Client: The target is the REDY-like protein HapK from Pseudomonadota: MTTVIVLFNLKPGVSVADYERFARETDLPIVNKLPSVNHFEVLRSTGLLGGGNAPFQYIEILRLKSLEALGNDVSSDTMKRVAAEFRKLADNPQFILTESVGAQQ

The starting nanobody is: QVQLQESGGGLVQPGGSLRLSCAASGSNIRRNLMGWYRQAPGKQREPVAISLNPRYIFYAEPVKGRFTISRDNAQNKVYLQMNSLKPEDTAVYYCWLLRQQTLESSWGQGTQVTVSS

Predicted structure:
Amino acid sequence: MTTVIVLFNLKPGVSVADYERFARETDLPIVNKLPSVNHFEVLRSTGLLGGGNAPFQYIEILRLKSLEALGNDVSSDTMKRVAAEFRKLADNPQFILTESVGAQQ
Amino acid sequence: QVQLQESGGGLVQPGGSLRLSCAASGSNIRRNLMGWYRQAPGKQREPVAISLNPRYIFYAEPVKGRFTISRDNAQNKVYLQMNSLKPEDTAVYYCWLLRQQTLESSWGQGTQVTVSS
């Protein structure tokens, strides 16, 4: 199973409230309905376990049913607008392709 | 921005072969997902072959064993070798790139492949 991990901070001047409104009202509902997507969640960092600041404010977890189906899903006009809005809010997001190390599905 | 240019399409008889080529500019293919999709008349565009990296390659079931995707990172090109072509392979074939940093897709203009006698 392919999981995309997205790590980012907000761009300077972008408020947490504005980003999280976009996440709740636009990003999460739309991405979770994509045919290629099994599950999508957005996590806000609350700090390191032992104290101090986390290296990234936000972590997104995108669990895909199939990576090959994602190409059509992200090419729609709707997803182009969602991606464009995300790019206005996130500062140089890092997209990491991962596979499970176990046998779980 | 990213531009993709396909070539190598054409008319071929059943059982024949074609080699599609895709030249990319504006982005380094080494760091991105590259692939081929196809669209037959009246059907949805479907994935054919996708190269994530040298160790992870997807092929659609109807083309396994007949089609081979490959990359030339030095020339920034991706290829699709199509052997044992069938009439059902008739479609417009699109080169596809997914930018790893943004998940933005780029598509070529497409090249027609027609398998007919």
């Amino acid at each position: 199973m392919t999981t995309v991990i997205v790590l980012f901070n907000l761009k300077p001047g972008v408020s947490v409230a504005d980003y999280e409104r976009f996440a709740r009202e636009t990003d999460l509902p739309i991405v979770n309905k994509l045919p290629s997507v099994n599950h999508f969640e957005v996590l806000r960092s609350t700090g390191l376990l032992g104290g101090g600041n986390a290296p990234f404010q936000y972590i997104e977890i995108l669990r895909l049913k199939s990576l090959e189906a994602l190409g059509n899903d992200v090419s729609s006009d709707t997803m182009k607008r969602v991606a464009a809005e995300f790019r206005k809010l996130a500062d140089n997001p890092q997209f990491i392709l991962t596979e499970s190390v176990g046998a779980q599905q | 921005q990213v531009q993709l240019q396909e070539s190598g399409g054409g008319l071929v008889q059943p059982g024949g072969s074609l080699r599609l080529s895709c030249a990319a500019s504006g982005s380094n293919i080494r760091r991105n997902l590259m692939g081929w999709y196809r669209q037959a008349p009246g059907k949805q565009r479907e994935p054919v072959a996708i190269s994530l990296n040298p160790r992870y390659i997807f092929y659609a079931e109807p083309v396994k064993g007949r089609f081979t995707i490959s990359r030339d990172n030095a020339q920034n090109k991706v290829y699709l070798q199509m052997n044992s072509l069938k009439p059902e392979d008739t479609a417009v074939y699109y080169c596809w790139l997914l930018r790893q940093q943004t998940l933005e897709s780029s598509w070529g203009q497409g090249t027609q492949v027609t398998v007919s006698s």

Consultant: All structures and binding outcomes here are computed predictions, and none has been measured.

Client: Is binding worse or better with the binder edits Y56->S, L98->F and L103->S?

Consultant: Far worse, by prediction, than the reference, meaning the best design so far, here the starting one. In the binder's CDR3 loop, L103 rests on target F95 and L98 grazes target V74, while Y56 in CDR2 grazes target E99. The mutant has no reliable bound pose, and the three effects can't be separated.

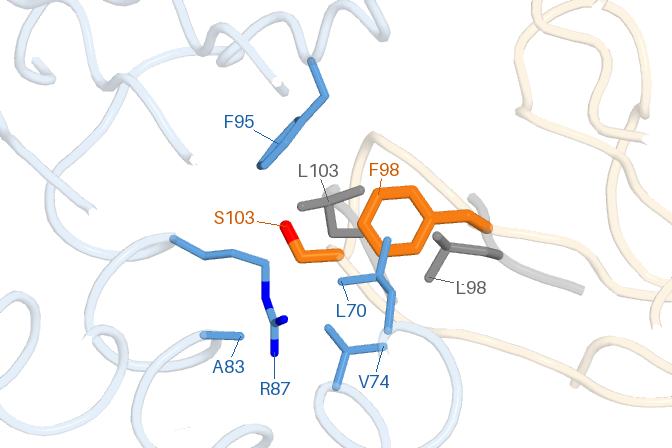
L103->S and L98->F near target L70, V74, A83, R87 and F95, with old side chains gray, new ones orange and target residues blue. Only one of the repeated predictions is pictured each time, with dashes for its possible hydrogen bonds; only those that persist from model to model count as bonds in the text.

Client: Where does the mutant with L33->M, W96->N and Q101->F stand?

Consultant: Far behind the reference in predicted binding. Binder L33 in CDR1 lies against target L67. In CDR3, W96 covers target G71, and Q101 brushes target P93 and F95. The mutant can't be placed with confidence. Glycine leaves a helix surface open to a broad ring, so losing tryptophan may contribute.

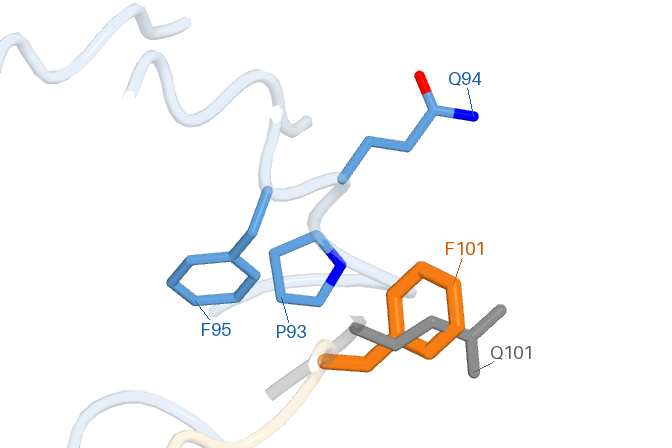
Q101->F beside target P93, Q94 and F95.

Client: How do F58->Y, Q101->S and L103->F alter recognition?

Consultant: Predicted recognition is about unchanged, so the reference stays. Binder position 58 in CDR2 still meets target E68, and 101 remains marginal. The larger F103 reaches beyond target F95 to L62, L70 and V74, and framework Y37 gains a hydrogen bond to the target's G71 backbone. The added contacts bring no clear benefit.

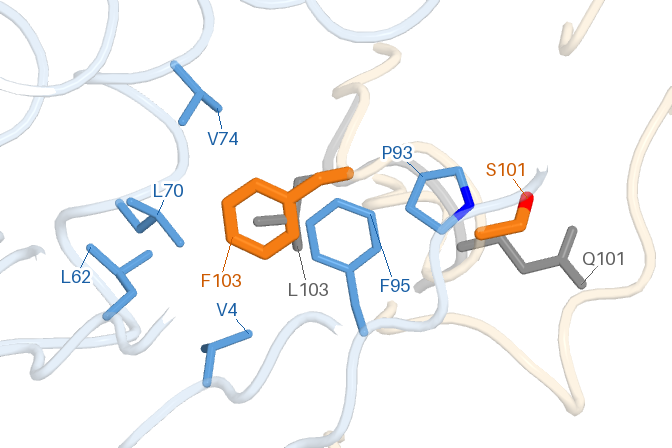
L103->F and Q101->S with target V4, L62, L70, V74, P93 and F95.

Client: Is the S105->Q mutant a stronger binder?

Consultant: No, it's predicted to be far weaker. S105 in CDR3 lightly touches G71, V74 and S75 on a target helix, and with glutamine no dependable pose emerges. The longer side chain probably lacks room there.

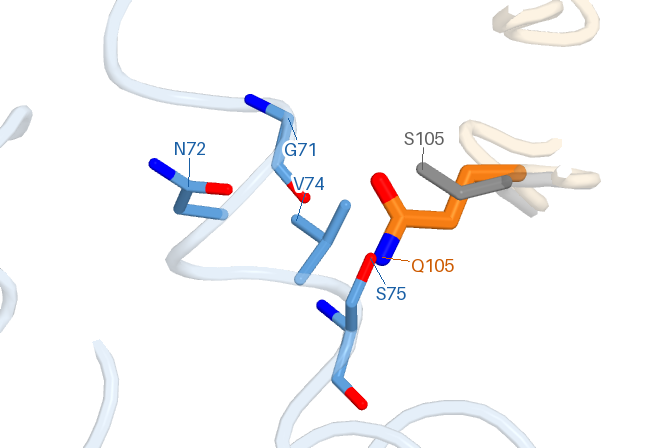
S105->Q laid onto the reference's pose, near target G71, N72, V74 and S75.

Client: Would it bind better or worse after Q100->K, T102->S and E104->Q?

Consultant: Far worse, the predictions say. In CDR3, Q100 and T102 only skim target F95, but E104 forms a salt bridge with target R87. The mutant's pose is uncertain. Removing a negative charge and adding a positive one could be unfavorable near that arginine.

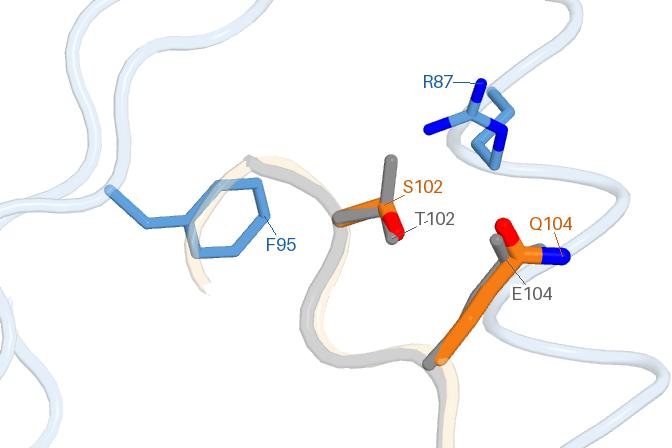
E104->Q and T102->S beside target R87 and F95.

Client: Predict the consequence of L33->W, L103->F and E104->Q for engagement.

Consultant: Weaker engagement is expected, with no trustworthy pose. The edits put a bulky ring where leucine meets target L67 and remove the charge facing target R87. Binder F103 is tolerated in an earlier mutant, so suspicion falls on the other two, though neither is isolated.

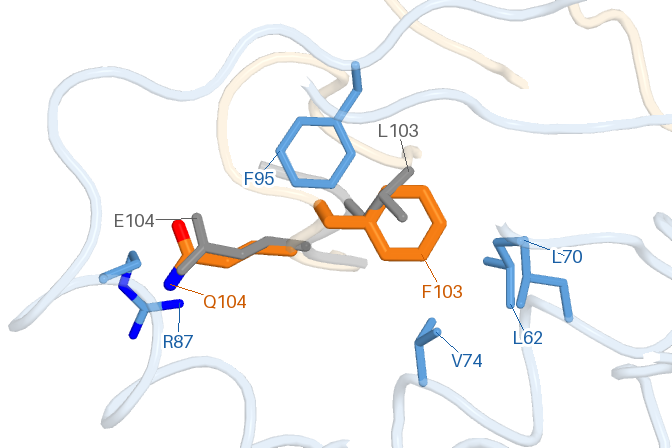
L103->F and E104->Q with target L62, L70, V74, R87 and F95.

Client: Is binding worse or better with Q100->M, E104->Y and S105->L?

Consultant: Far worse, as modelled, with no settled pose. Tyrosine can't keep the salt bridge to target R87, leucine may crowd the target helix around G71, and methionine replaces a faint contact with target F95. Any of these could contribute.

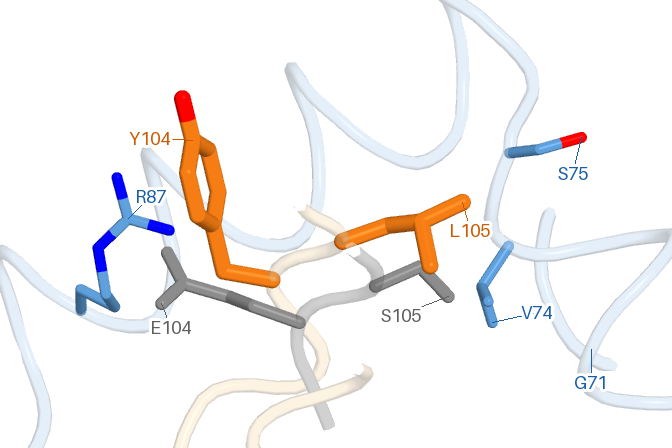
S105->L and E104->Y near target G71, V74, S75 and R87.

Client: Where do P54->G, Q101->T and S105->A leave the binder?

Consultant: About level with the reference in predicted binding, so they aren't kept. Binder position 54 in CDR2 has no lasting contact either way, T101 and A105 keep their predecessors' light touches, and Y37 gains contact with target N72. Tolerance of alanine fits the idea that 105 needs to be small.

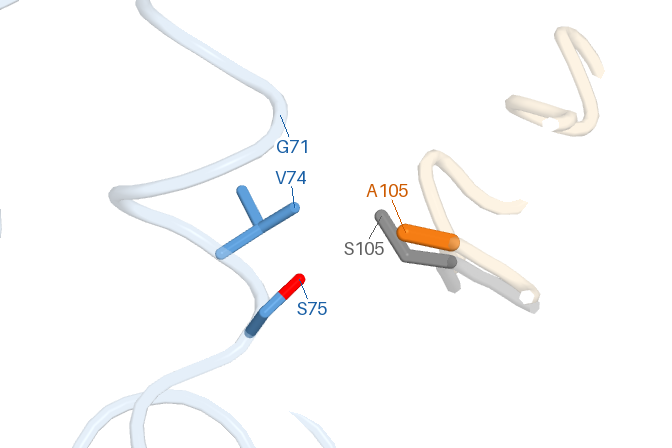
S105->A beside target G71, V74 and S75.

Client: How does L52->A alter recognition?

Consultant: Predicted recognition improves, and this mutant becomes the reference. L52 in CDR2 presses against target L67 and L97, whereas alanine just grazes L67. Meanwhile, binder Y56 settles onto target L97, and binder T102 onto target R87. Trimming the leucine plausibly lets the nearby tyrosine seat better.

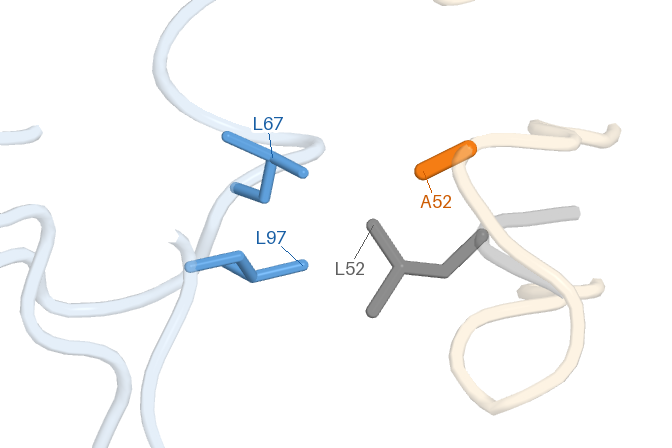
L52->A beside target L67 and L97.

Client: Is the mutant with A52->G, F58->Y and L103->F stronger?

Consultant: No, it's expected to bind about as well, so the reference stays. Binder F103 reaches target V4, L70 and F95, and Y58 stays on target E68. However, binder G52 makes no steady contact, and Y56 leaves target L97. Gains and losses may cancel.

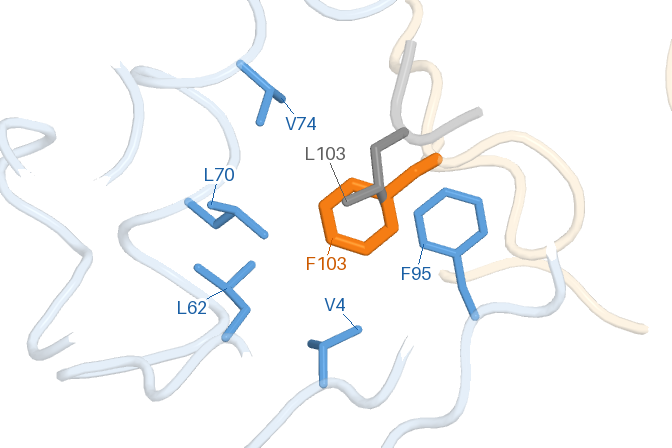
L103->F among target V4, L62, L70, V74 and F95.

Client: Would it bind better or worse after F58->Y alone?

Consultant: Neither; predicted binding is similar, and the edit isn't kept. Both rings lie against target E68, and the added hydroxyl makes no new hydrogen bond to the target.

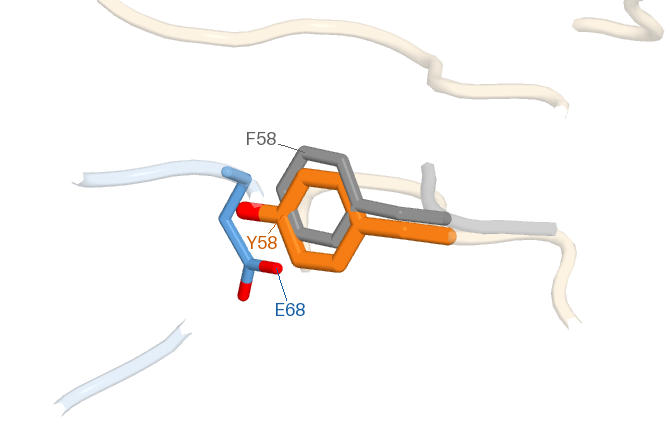
F58->Y beside target E68.

Client: Predict the consequence of I50->K, F58->Y and L103->V.

Consultant: Far weaker engagement is expected, with no convincing pose. I50 in CDR2 rests against target E68. Lysine might seem a match for glutamate, but burying a charge can be costly, and the shorter valine may lose touch with target F95. Since F58->Y alone is neutral, those two are the likelier causes.

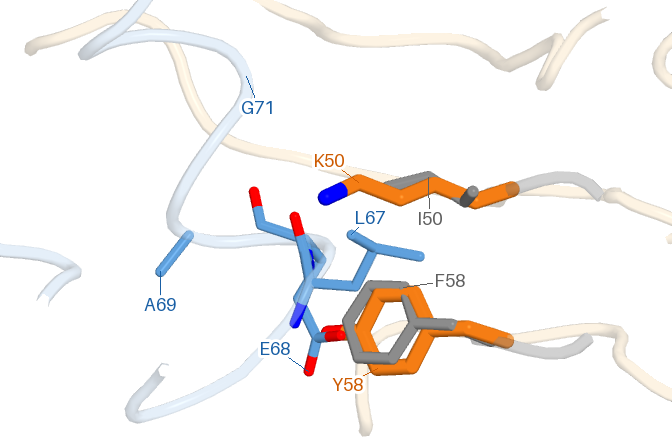
I50->K and F58->Y laid onto the reference's pose, near target L67, E68, A69 and G71.

Client: Is binding worse or better with L33->A, F58->Y and L103->F?

Consultant: Far better, by prediction, and all three join L52->A in the new reference. Binder A33 eases away from target L67, Y58 stays on target E68, and F103 fills the hydrophobic patch of target V4, L62, L70 and F95. Binder Y56 gains target T2, and framework W107 gains target G71. Earlier mutants with Y58 and F103 merely draw level, so shrinking 33 may permit a closer fit, although no mutant isolates that edit.

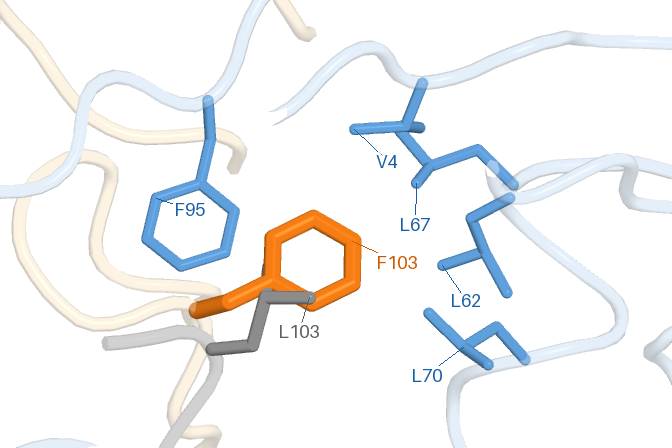
L103->F among target V4, L62, L67, L70 and F95.

Client: Where does the mutant with Y56->S, Y58->S and F103->S stand?

Consultant: Far behind the reference in predicted binding, and the pose shifts. Binder Y56 contacts target T2, L67 and L97, and hydrogen-bonds to E68 and the L67 backbone; serine merely brushes L67. Binder S58 touches target L67 and hydrogen-bonds to E68, while S103 trades the hydrophobic patch for a hydrogen bond to target R87. These new polar contacts apparently can't replace the lost aromatic surface.

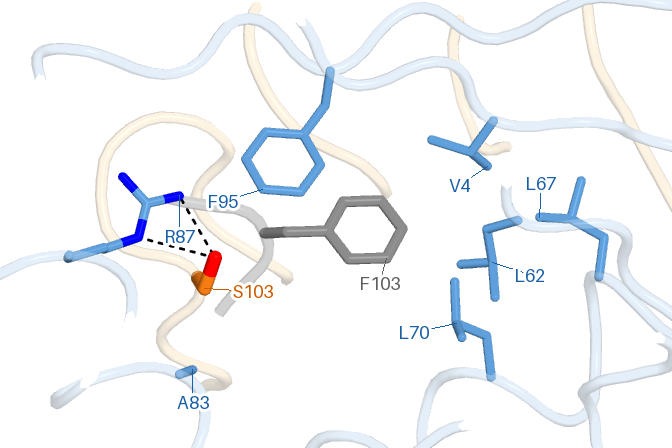
F103->S with target V4, L62, L67, L70, A83, R87 and F95.

Client: How do N53->M, W96->T and S105->N alter recognition?

Consultant: Predicted recognition worsens greatly, leaving no reliable pose. N53 in CDR2 only skims target L97. The other edits remove the ring over target G71 and enlarge the small residue beside that helix. Both echo earlier losses, but their shares are unknown.

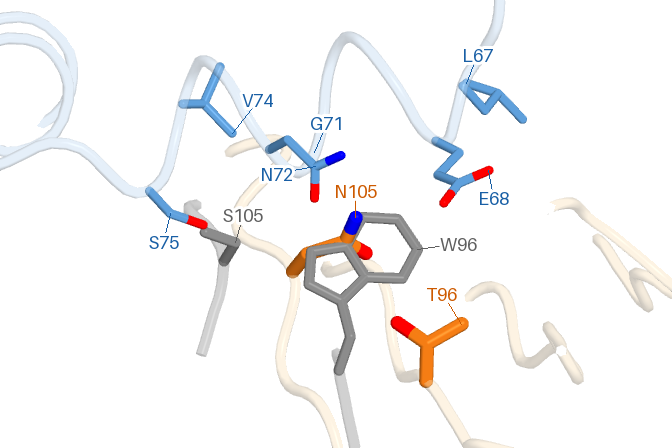
S105->N and W96->T near target L67, E68, G71, N72, V74 and S75.

Client: Is the mutant with Y58->F, F103->Y and E104->L stronger?

Consultant: No, it's predicted to be weaker. The binder's rings at 58 and 103 keep their partners. L104 touches target K80 and A83 but gives up the salt bridge to R87. Elsewhere, hydrogen bonds form to target N92 and the G71 backbone, while binder Y37 and Y56 lose packing against target G71 and T2, respectively. The missing charge or a hydroxyl in the hydrophobic patch could be responsible.

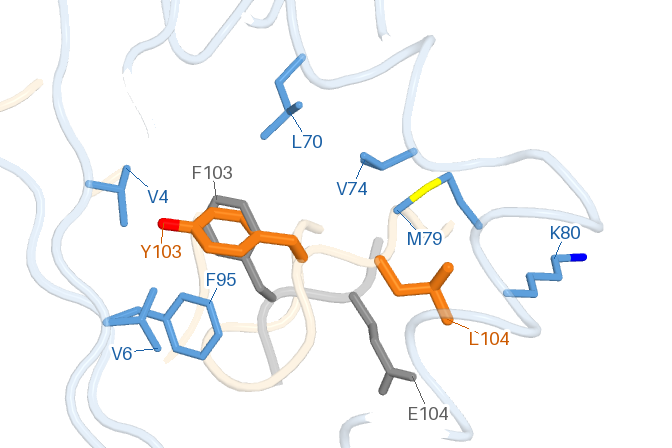
F103->Y and E104->L with target V4, V6, L70, V74, M79, K80 and F95.

Client: Predict the consequence of Y56->I for engagement.

Consultant: Far weaker engagement is expected. Isoleucine makes no steady contact, forfeiting tyrosine's packing against target T2, L67 and L97 and its hydrogen bonds to L67 and E68. This single edit shows that binder Y56 matters, presumably because it combines a ring's reach with a hydroxyl.

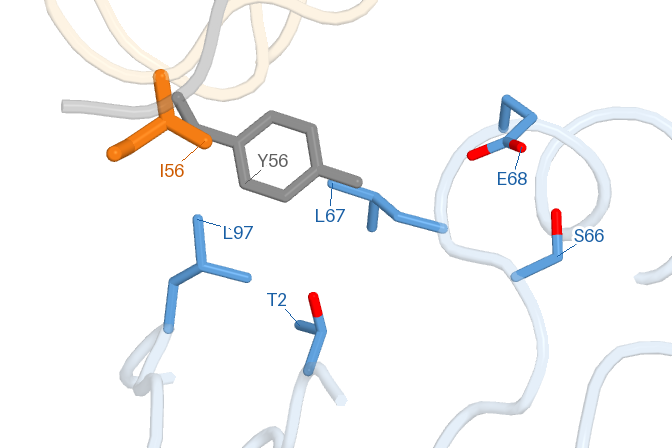
Y56->I near target T2, S66, L67, E68 and L97.

Client: Which design is best overall?

Consultant: The one carrying L33->A, L52->A, F58->Y and L103->F. It is predicted to bind far better than the start, with a confidently modelled interface: QVQLQESGGGLVQPGGSLRLSCAASGSNIRRNAMGWYRQAPGKQREPVAISANPRYIYYAEPVKGRFTISRDNAQNKVYLQMNSLKPEDTAVYYCWLLRQQTFESSWGQGTQVTVSS

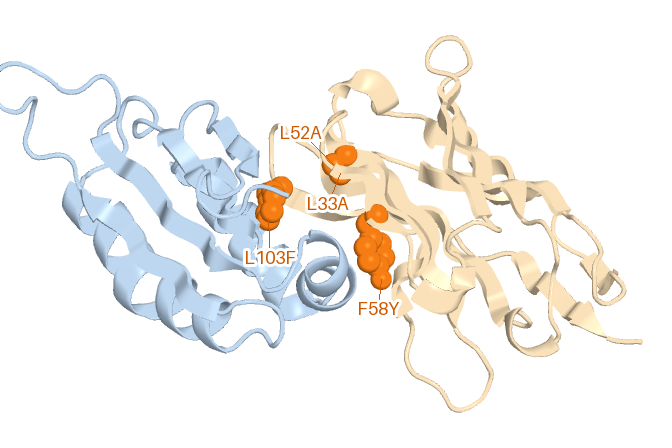
The whole final complex, with the target pale blue, the binder pale orange and side chains that differ from the start as orange spheres.

Client: What does this target want from a binder?

Consultant: The predictions favor tyrosine at binder 56, against target T2, L67, E68 and L97, and phenylalanine at 103, in the patch of target V4, L62, L70 and F95. They also favor keeping binder E104 paired with target R87, and binder W96 over target G71.

Along that target helix, binder P47, I50 and Y58 surround E68, with phenylalanine serving about equally at 58. The framework contributes too, though no edit probes it: Y37 hydrogen-bonds to the target's E68 backbone, R45 bonds to target N72, and W107 lies on target G71 and S75.

Small side chains are favored nearby: alanine at binder 52, probably alanine at 33, and serine or alanine at 105. The clearest things to avoid are isoleucine at 56 and glutamine at 105. Combined edits also argue, less directly, against bulk at 33, lysine at 50, smaller residues at 96 or 103, and losing the charge at 104.